# Contacts between an antibody Fv and bacterial IF-1

A loop leucine, surrounded by side chains from all three VH loops, marks the site where this antibody Fv is modelled on bacterial translation initiation factor IF-1. All structures and changes in binding described here are predictions, not measurements.

Target: MQDSDVPANGTTNNTGSSKDFLEAEGEIVELLPAATFRVRLQNGHEILGHLSGRMRMHRIRLLPGDKVKVQMTPYDLTKGRIIYRF

Starting Fv: VH: DVQLQESGPGLVKPSQSLSLTCTVTGYSISSLTMWNWIRQFPGNELEWMGYIHFKGITRYNPSLKSRISITRDTSKNQFFLQLNPVTTEDTATYYCARLSLATAELNYWGQGTLVTVSA VL: DIKMTQSPSLMSASPGEKVTMTCSASSSVDYVYWYQQKPRSSPKPWIYLTSKLASGVPARFSGSGSGTSYSLTISSMEAEDAATYYCQQVSNGLITFGAGTKLEIK

Backbone model:
Amino acid sequence: MQDSDVPANGTTNNTGSSKDFLEAEGEIVELLPAATFRVRLQNGHEILGHLSGRMRMHRIRLLPGDKVKVQMTPYDLTKGRIIYRF
Amino acid sequence: DVQLQESGPGLVKPSQSLSLTCTVTGYSISSLTMWNWIRQFPGNELEWMGYIHFKGITRYNPSLKSRISITRDTSKNQFFLQLNPVTTEDTATYYCARLSLATAELNYWGQGTLVTVSA
Amino acid sequence: DIKMTQSPSLMSASPGEKVTMTCSASSSVDYVYWYQQKPRSSPKPWIYLTSKLASGVPARFSGSGSGTSYSLTISSMEAEDAATYYCQQVSNGLITFGAGTKLEIK
């Protein structure tokens, strides 16, 4: 099994630095105002997240207990992006 | 119990460098969170200066970007502010503060230290 | 950068009065945070994500707003509420504060 999750080609830049995202798995623990969610990560820390554009387009609704994957850019940790519901 | 304490010189001359230390007790600065510097001017206006987060990456207020550096020493559980060069307009009370990623609040602040910039 | 404008800069209220102060953003923001500061003390978290009360904040406080217009309301003024209140936003990892509203007891 398997190796890299490098995406297929397309409009991505193939030269220069790799993207530096933090990804983590967690669980929705609370729905908050302004379409924000509190997410408990596997290490026990909690962060704030919002649905990715793709998930909003598919009208995904999250409930407490849902398992999710979150991306955070190292330059804005105050707002994670929920990219997947397991 | 989490505590933050600022330390450093209270008087700095114009054109020199301002250096401050924030000592954190009761919580590791390598834990998942962000460590901020904020200052409060004599007229009580607050200005966020920047942060260093748990993996050592920094973000700075654009108005300070050419003058500010935030660093850390995880072995001493400390993080640092350097502002160079300073003018009298940099006279302020300087706070260090922790941001909670669970709420995005600045939830723990130090007591603040006054730095006066004067010839 | 987004400028946060608080109004009024100074106000007074008698015990029992309803108090409302405002915070306007120069362009739309997702949420606003409020801090209370008393003399010789650091600011304290008061309201987060526009409308959620921080731990220990009395229920007489509320926050509301969206887009560029936000407010903090005290339903019935008490003497201990005399303080300066700052609003704050975060966008693209950058934090800015309003200039504060000083609230005095009459």

Numbering is sequential along each chain. Binder residues are marked VH or VL, and unmarked residues belong to IF-1. Initially, VH covers that leucine, Leu77, and the Glu46–Leu48 strand, while VL reaches Glu30 and Lys79. Each trial modifies the parent, the best design so far.

## CDR-H2 and the VL edge

Trial 1 puts tryptophan in place of VH Phe54, which rests on Leu77, and serine in place of VL Lys52, which forms a salt bridge with Glu30. The pair is predicted to destabilize the complex severely and is dropped. No reliable binding mode emerges, perhaps because the indole crowds its neighbors or serine cannot replace the charge.

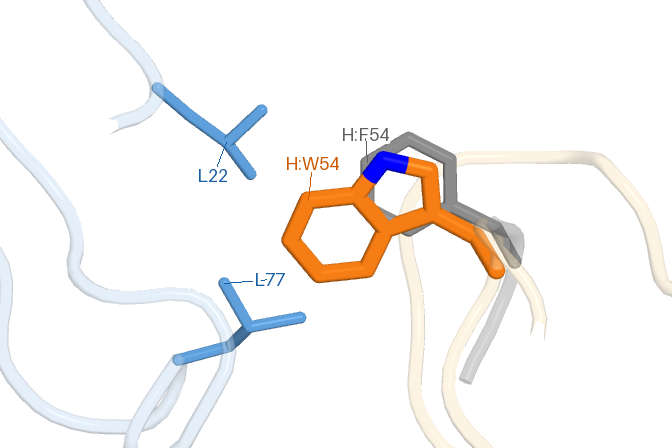
Tryptophan (orange) in place of VH Phe54 (gray) is overlaid on the parent's pose near target Leu22 and Leu77 (blue). In every panel, a dashed line is a polar contact in that particular model; the discussion ignores those that don't recur across predictions.

Trial 2 places methionine in place of VH Arg59, which lies against Tyr75, and alanine in place of VL Gly93, whose backbone hydrogen-bonds to Asp76. Computed binding holds level, and the parent stays. Methionine only grazes Tyr75, while alanine trades the hydrogen bond for packing on Asp76, possibly an even exchange.

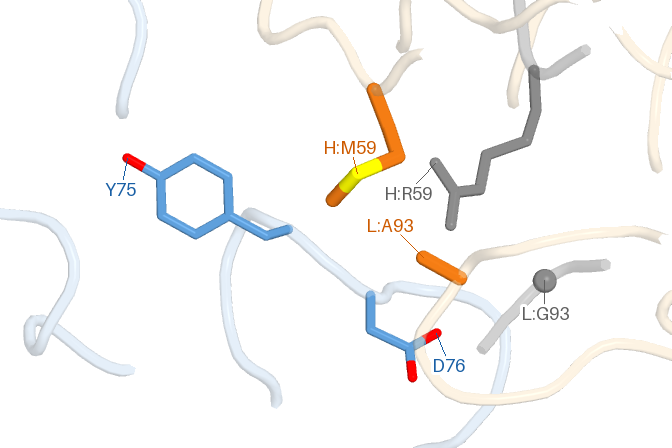
Alanine in place of VL Gly93 and methionine in place of VH Arg59 appear with Tyr75 and Asp76.

## Around His45 and Thr78

Trial 3 introduces phenylalanine in place of VH Leu32, which touches His45, and leucine in place of VH Lys55, which has no steady contact. Predicted affinity increases, and both are carried forward. The ring reaches Leu41, His45, Ile47 and Met72, and VH Leu55 meets Leu22, although VL Tyr31 loses its Ala34 contact and Thr36 hydrogen bond. Greater hydrophobic burial at either position could explain the gain.

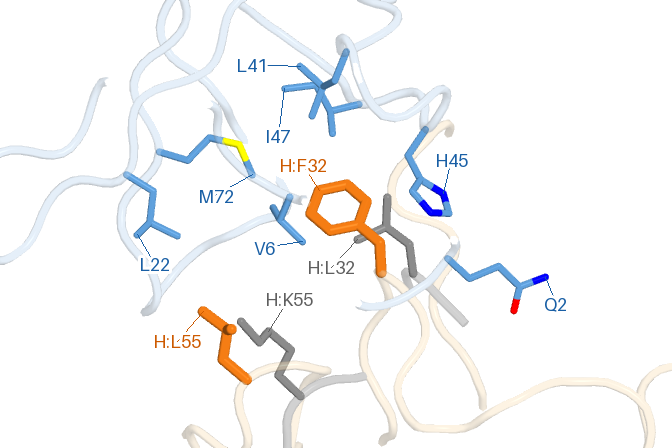
Phenylalanine in place of VH Leu32 and leucine in place of VH Lys55 appear with Leu22, Leu41, His45, Ile47 and Met72.

Trial 4 puts proline in place of VL Val90, a CDR-L3 residue that brushes Asp76 and Thr78. The mutation is computed to be favorable and is kept. Proline itself only skims Thr78, but VL Tyr31 regains Ala34, VL Tyr48 hydrogen-bonds to Arg38 and VL Leu49 meets Thr36, while VH Phe32 leaves Met72. Its constrained backbone may act indirectly by shaping the loop.

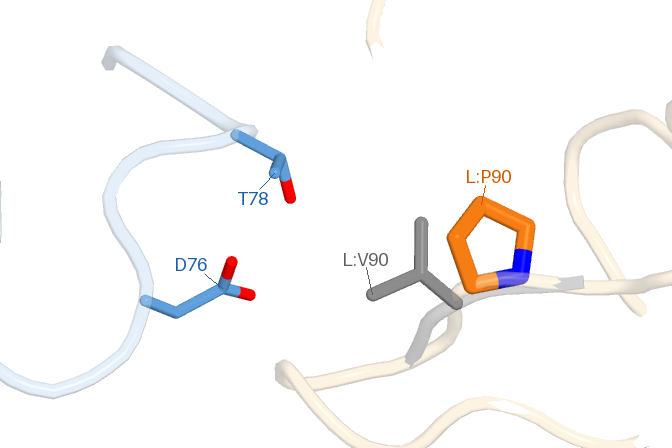
Proline in place of VL Val90 is shown with Asp76 and Thr78.

Trial 5 has phenylalanine in place of VL Tyr31, which contacts Ala34 from CDR-L1. Computed binding goes down, so tyrosine stays. The ring now lies against Pro33 and Thr36. VH Leu101 loses its backbone bond to Leu48, and the recently gained contacts of VL Tyr48 and VL Leu49 disappear. The hydroxyl may help seat the ring, despite having no target hydrogen bond in the parent.

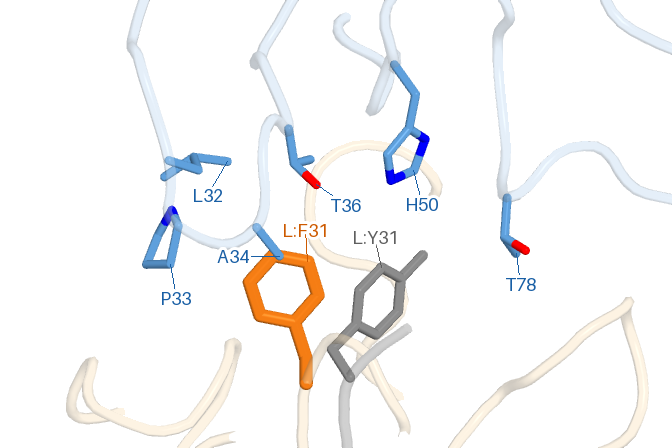
Phenylalanine in place of VL Tyr31 is shown with Pro33, Ala34 and Thr36.

Trial 6 tests threonine in place of VH Ser31, a CDR-H1 residue without steady target contact. Predicted affinity is essentially unchanged, and serine is retained. Threonine scarcely reaches His45, suggesting a peripheral role, although VH Phe32 gains Met72 and VH Met34 gains Leu77.

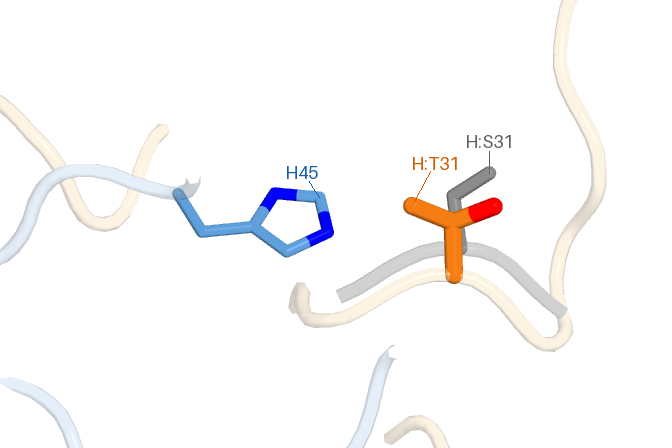
Threonine in place of VH Ser31 is drawn beside His45.

## The Tyr75 loop and neighboring strands

Trial 7 combines methionine in place of VH Arg59, now hydrogen-bonded to the Tyr75 backbone, with glutamine in place of VH Leu99, which contacts Thr78 from CDR-H3. The pair is computed to be strongly unfavorable and is discarded. Both side chains barely reach their partners, the hydrogen bonds to Arg38 vanish, and VL Leu49 leaves Thr36. Methionine was tolerated in trial 2, so polar glutamine is the likelier cause, though the parent has since changed.

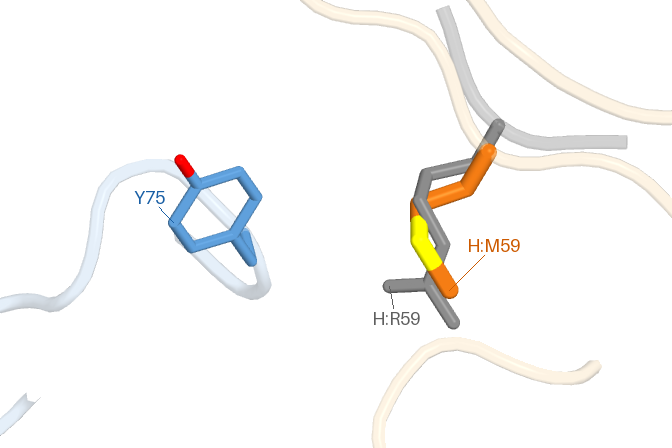
Methionine in place of VH Arg59 is drawn beside Tyr75.

Trial 8 pairs serine in place of VH Thr33, which lacks steady contact, with histidine in place of VH Tyr51, which hydrogen-bonds to the Tyr75 backbone. The result is computed to be neutral, and neither is kept. Neither new residue engages IF-1 steadily, and VL Tyr31 leaves Ala34, so the lost hydrogen bond seems dispensable here.

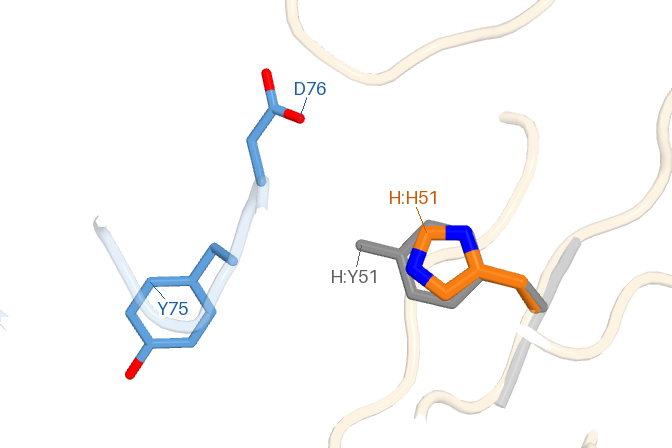
Histidine in place of VH Tyr51 appears with Tyr75 and Asp76.

Trial 9 puts tyrosine in place of VH Leu101, which touches Leu77 and pairs backbones with Leu48, and arginine in place of VL Gly93, the backbone partner of Asp76. Predicted affinity decreases sharply, and the parent stands. The Fv cannot be placed with confidence; either larger side chain might obstruct a close backbone approach.

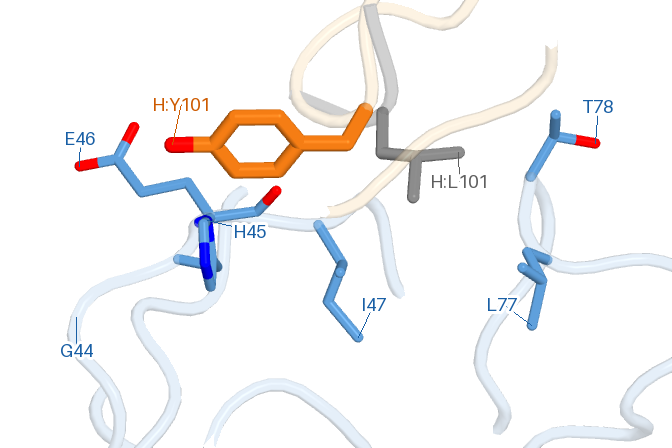
Tyrosine in place of VH Leu101 is overlaid on the parent's pose near Glu46, Ile47 and Leu77.

Trial 10 introduces asparagine in place of VH Arg59, bonded to the Tyr75 backbone, and tryptophan in place of VL Tyr31, which touches Ala34. Computed binding goes down steeply, and both are dropped. Asparagine hardly reaches Tyr75, while tryptophan covers Ala34 and Thr36. VL Tyr48 loses Arg38, VL Leu49 loses Thr36, and VL Lys52 shifts from Pro33 to Leu32. The indole may displace VL, but asparagine's shorter reach could also contribute.

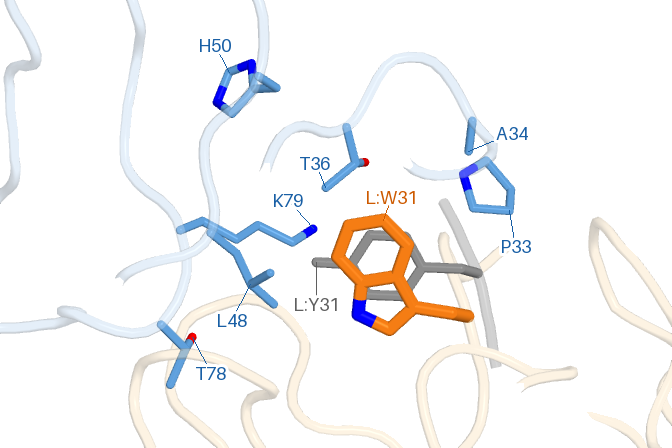
Tryptophan in place of VL Tyr31 is shown with Ala34, Thr36 and His50.

Trial 11 tests serine in place of the noncontacting VH Thr33 alone. Predicted stability is about the same, and threonine stays. Serine also finds no steady partner, so the methyl group probably matters little.

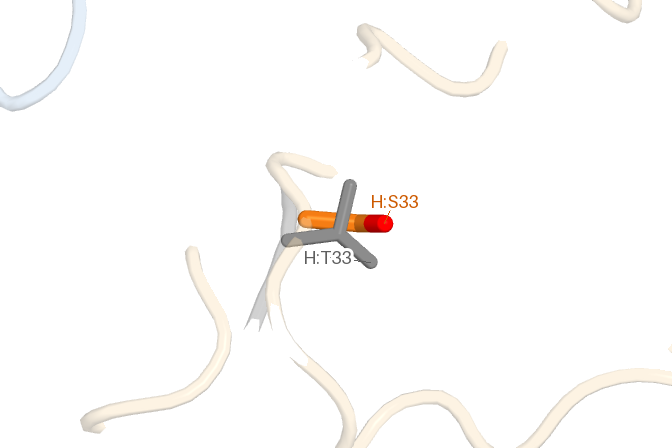
Serine in place of VH Thr33 is shown with no target residue close enough to draw.

Trial 12 has tyrosine in place of VH Phe54, which rests on Leu77. Computed binding remains level, leaving the parent in place. The ring still covers Leu77, suggesting that the hydroxyl is simply accommodated. Added contacts of VH Phe32 with Met72 and VH Met34 with Leu77 bring no evident benefit.

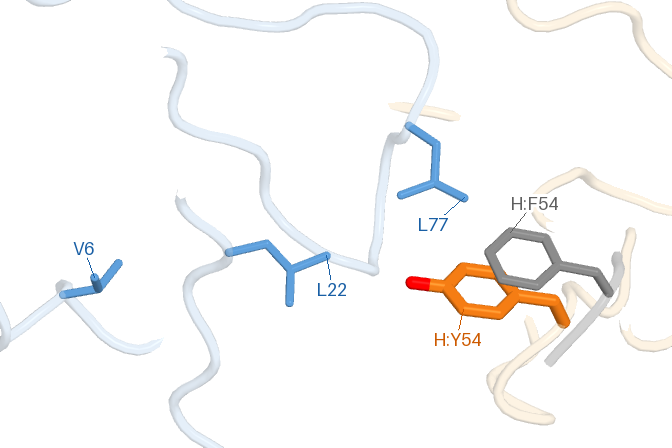
Tyrosine in place of VH Phe54 appears with Val6, Leu22 and Leu77.

## The charged rim and the VH loops

Trial 13 puts tryptophan in place of VL Asp30, the salt-bridge partner of Lys79, and proline in place of VL Leu49, which contacts Leu32 and Thr36. These are predicted to destabilize the complex greatly and are rejected. No dependable pose remains, plausibly through loss of the charge pair, distortion of CDR-L2, or both.

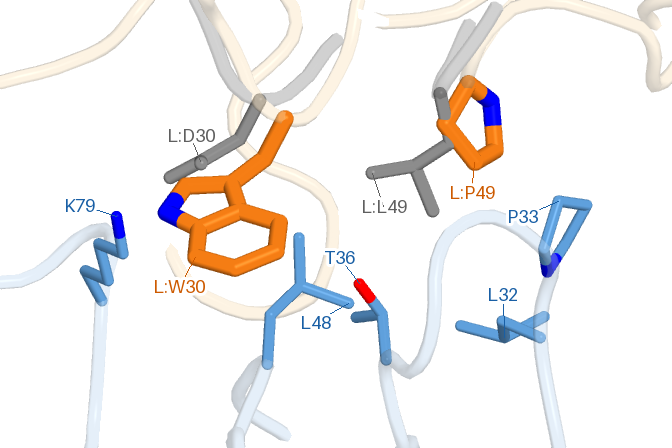
Tryptophan in place of VL Asp30 and proline in place of VL Leu49 are overlaid on the parent's pose near Leu32, Thr36 and Lys79.

Trial 14 introduces isoleucine in place of VH Phe32, which covers Leu41, His45 and Ile47, and aspartate in place of VH Ala102, which touches Glu46 and makes backbone hydrogen bonds to Glu46 and Arg38. The combination is computed to be highly unfavorable and is dropped. The binding mode becomes uncertain. Aspartate may repel Glu46, although branched isoleucine could also fit poorly.

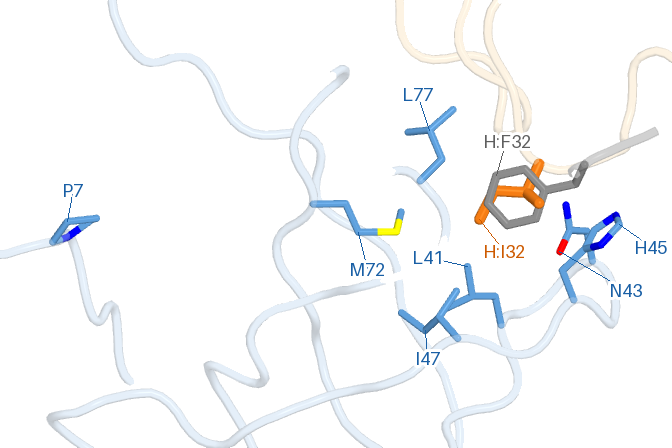
Isoleucine in place of VH Phe32 is shown with Leu41, His45, Ile47 and Met72.

Trial 15 tests methionine in place of VH Phe32, on that same patch, with alanine in place of framework VL Tyr48, which hydrogen-bonds to Arg38. Predicted affinity hardly moves, and the parent stays. Methionine contacts Leu41, His45 and Met72. Both Arg38 hydrogen bonds and the VL Leu49 contact with Thr36 disappear, perhaps offset as VL Tyr31 meets Thr36 and bonds to His50, and VL Lys52 meets Leu32.

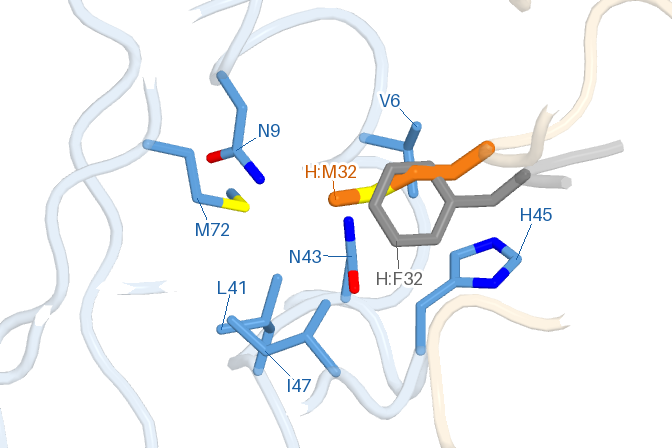
Methionine in place of VH Phe32 is shown with Leu41, His45, Ile47 and Met72.

Trial 16 combines histidine in place of VH Tyr51, bonded to the Tyr75 backbone, with valine in place of VH His53, which bonds to the Pro74 backbone and touches Leu77. The pair is predicted to stabilize the complex and is kept. Histidine preserves the Tyr75 bond, and valine lies against Tyr75 and Leu77. VH Phe32 gains Met72 and Leu77, VH Met34 gains Asp76, and VH Arg59 loses its hydrogen bond. Since histidine brought no gain in trial 8, valine's nonpolar packing probably contributes, alone or together with it.

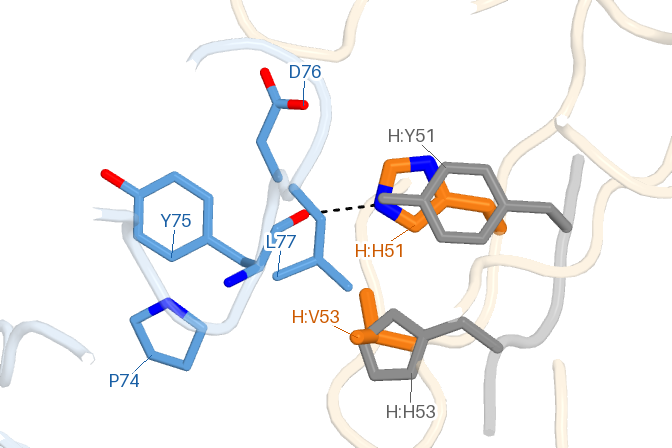
Valine in place of VH His53 and histidine in place of VH Tyr51 appear with Pro74, Tyr75, Asp76 and Leu77.

## The whole interface

The best design comes from trial 16 and carries VH Phe32, VH His51, VH Val53, VH Leu55 and VL Pro90. Its interface is confidently modelled, and its computed binding is far better than at the start.

Final Fv: VH: DVQLQESGPGLVKPSQSLSLTCTVTGYSISSFTMWNWIRQFPGNELEWMGHIVFLGITRYNPSLKSRISITRDTSKNQFFLQLNPVTTEDTATYYCARLSLATAELNYWGQGTLVTVSA VL: DIKMTQSPSLMSASPGEKVTMTCSASSSVDYVYWYQQKPRSSPKPWIYLTSKLASGVPARFSGSGSGTSYSLTISSMEAEDAATYYCQQPSNGLITFGAGTKLEIK

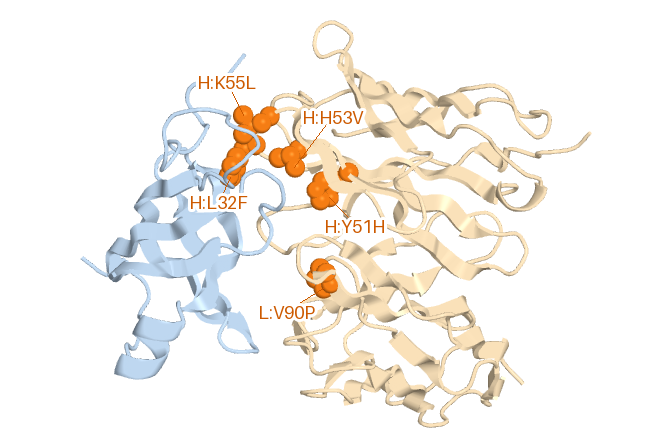
The final complex shows IF-1 in pale blue and the Fv in pale orange, with side chains that differ from the start as orange spheres.

The predictions favor nonpolar cover around Leu77 and the Leu41–Ile47–Met72 patch: phenylalanine or methionine at VH 32, valine at VH 53 alongside histidine at VH 51, and phenylalanine or tyrosine at VH 54. Leucine at VH 55 accompanies a gain, but its share is unresolved. In CDR-H3, they favor keeping VH Leu99 against Thr78, with VH Leu101 and VH Ala102 paired to the target strand. In VL, they favor proline at 90, tyrosine at 31 and retaining leucine at 49.

Individual hydrogen bonds to Arg38, Pro74 and Tyr75 appear expendable. On the less certain evidence of paired mutations, the predictions argue against a polar residue at VH 99, an acid facing Glu46, much greater bulk at VH 54, VH 101 or VL 93, and removal of the charged partners of Glu30 and Lys79.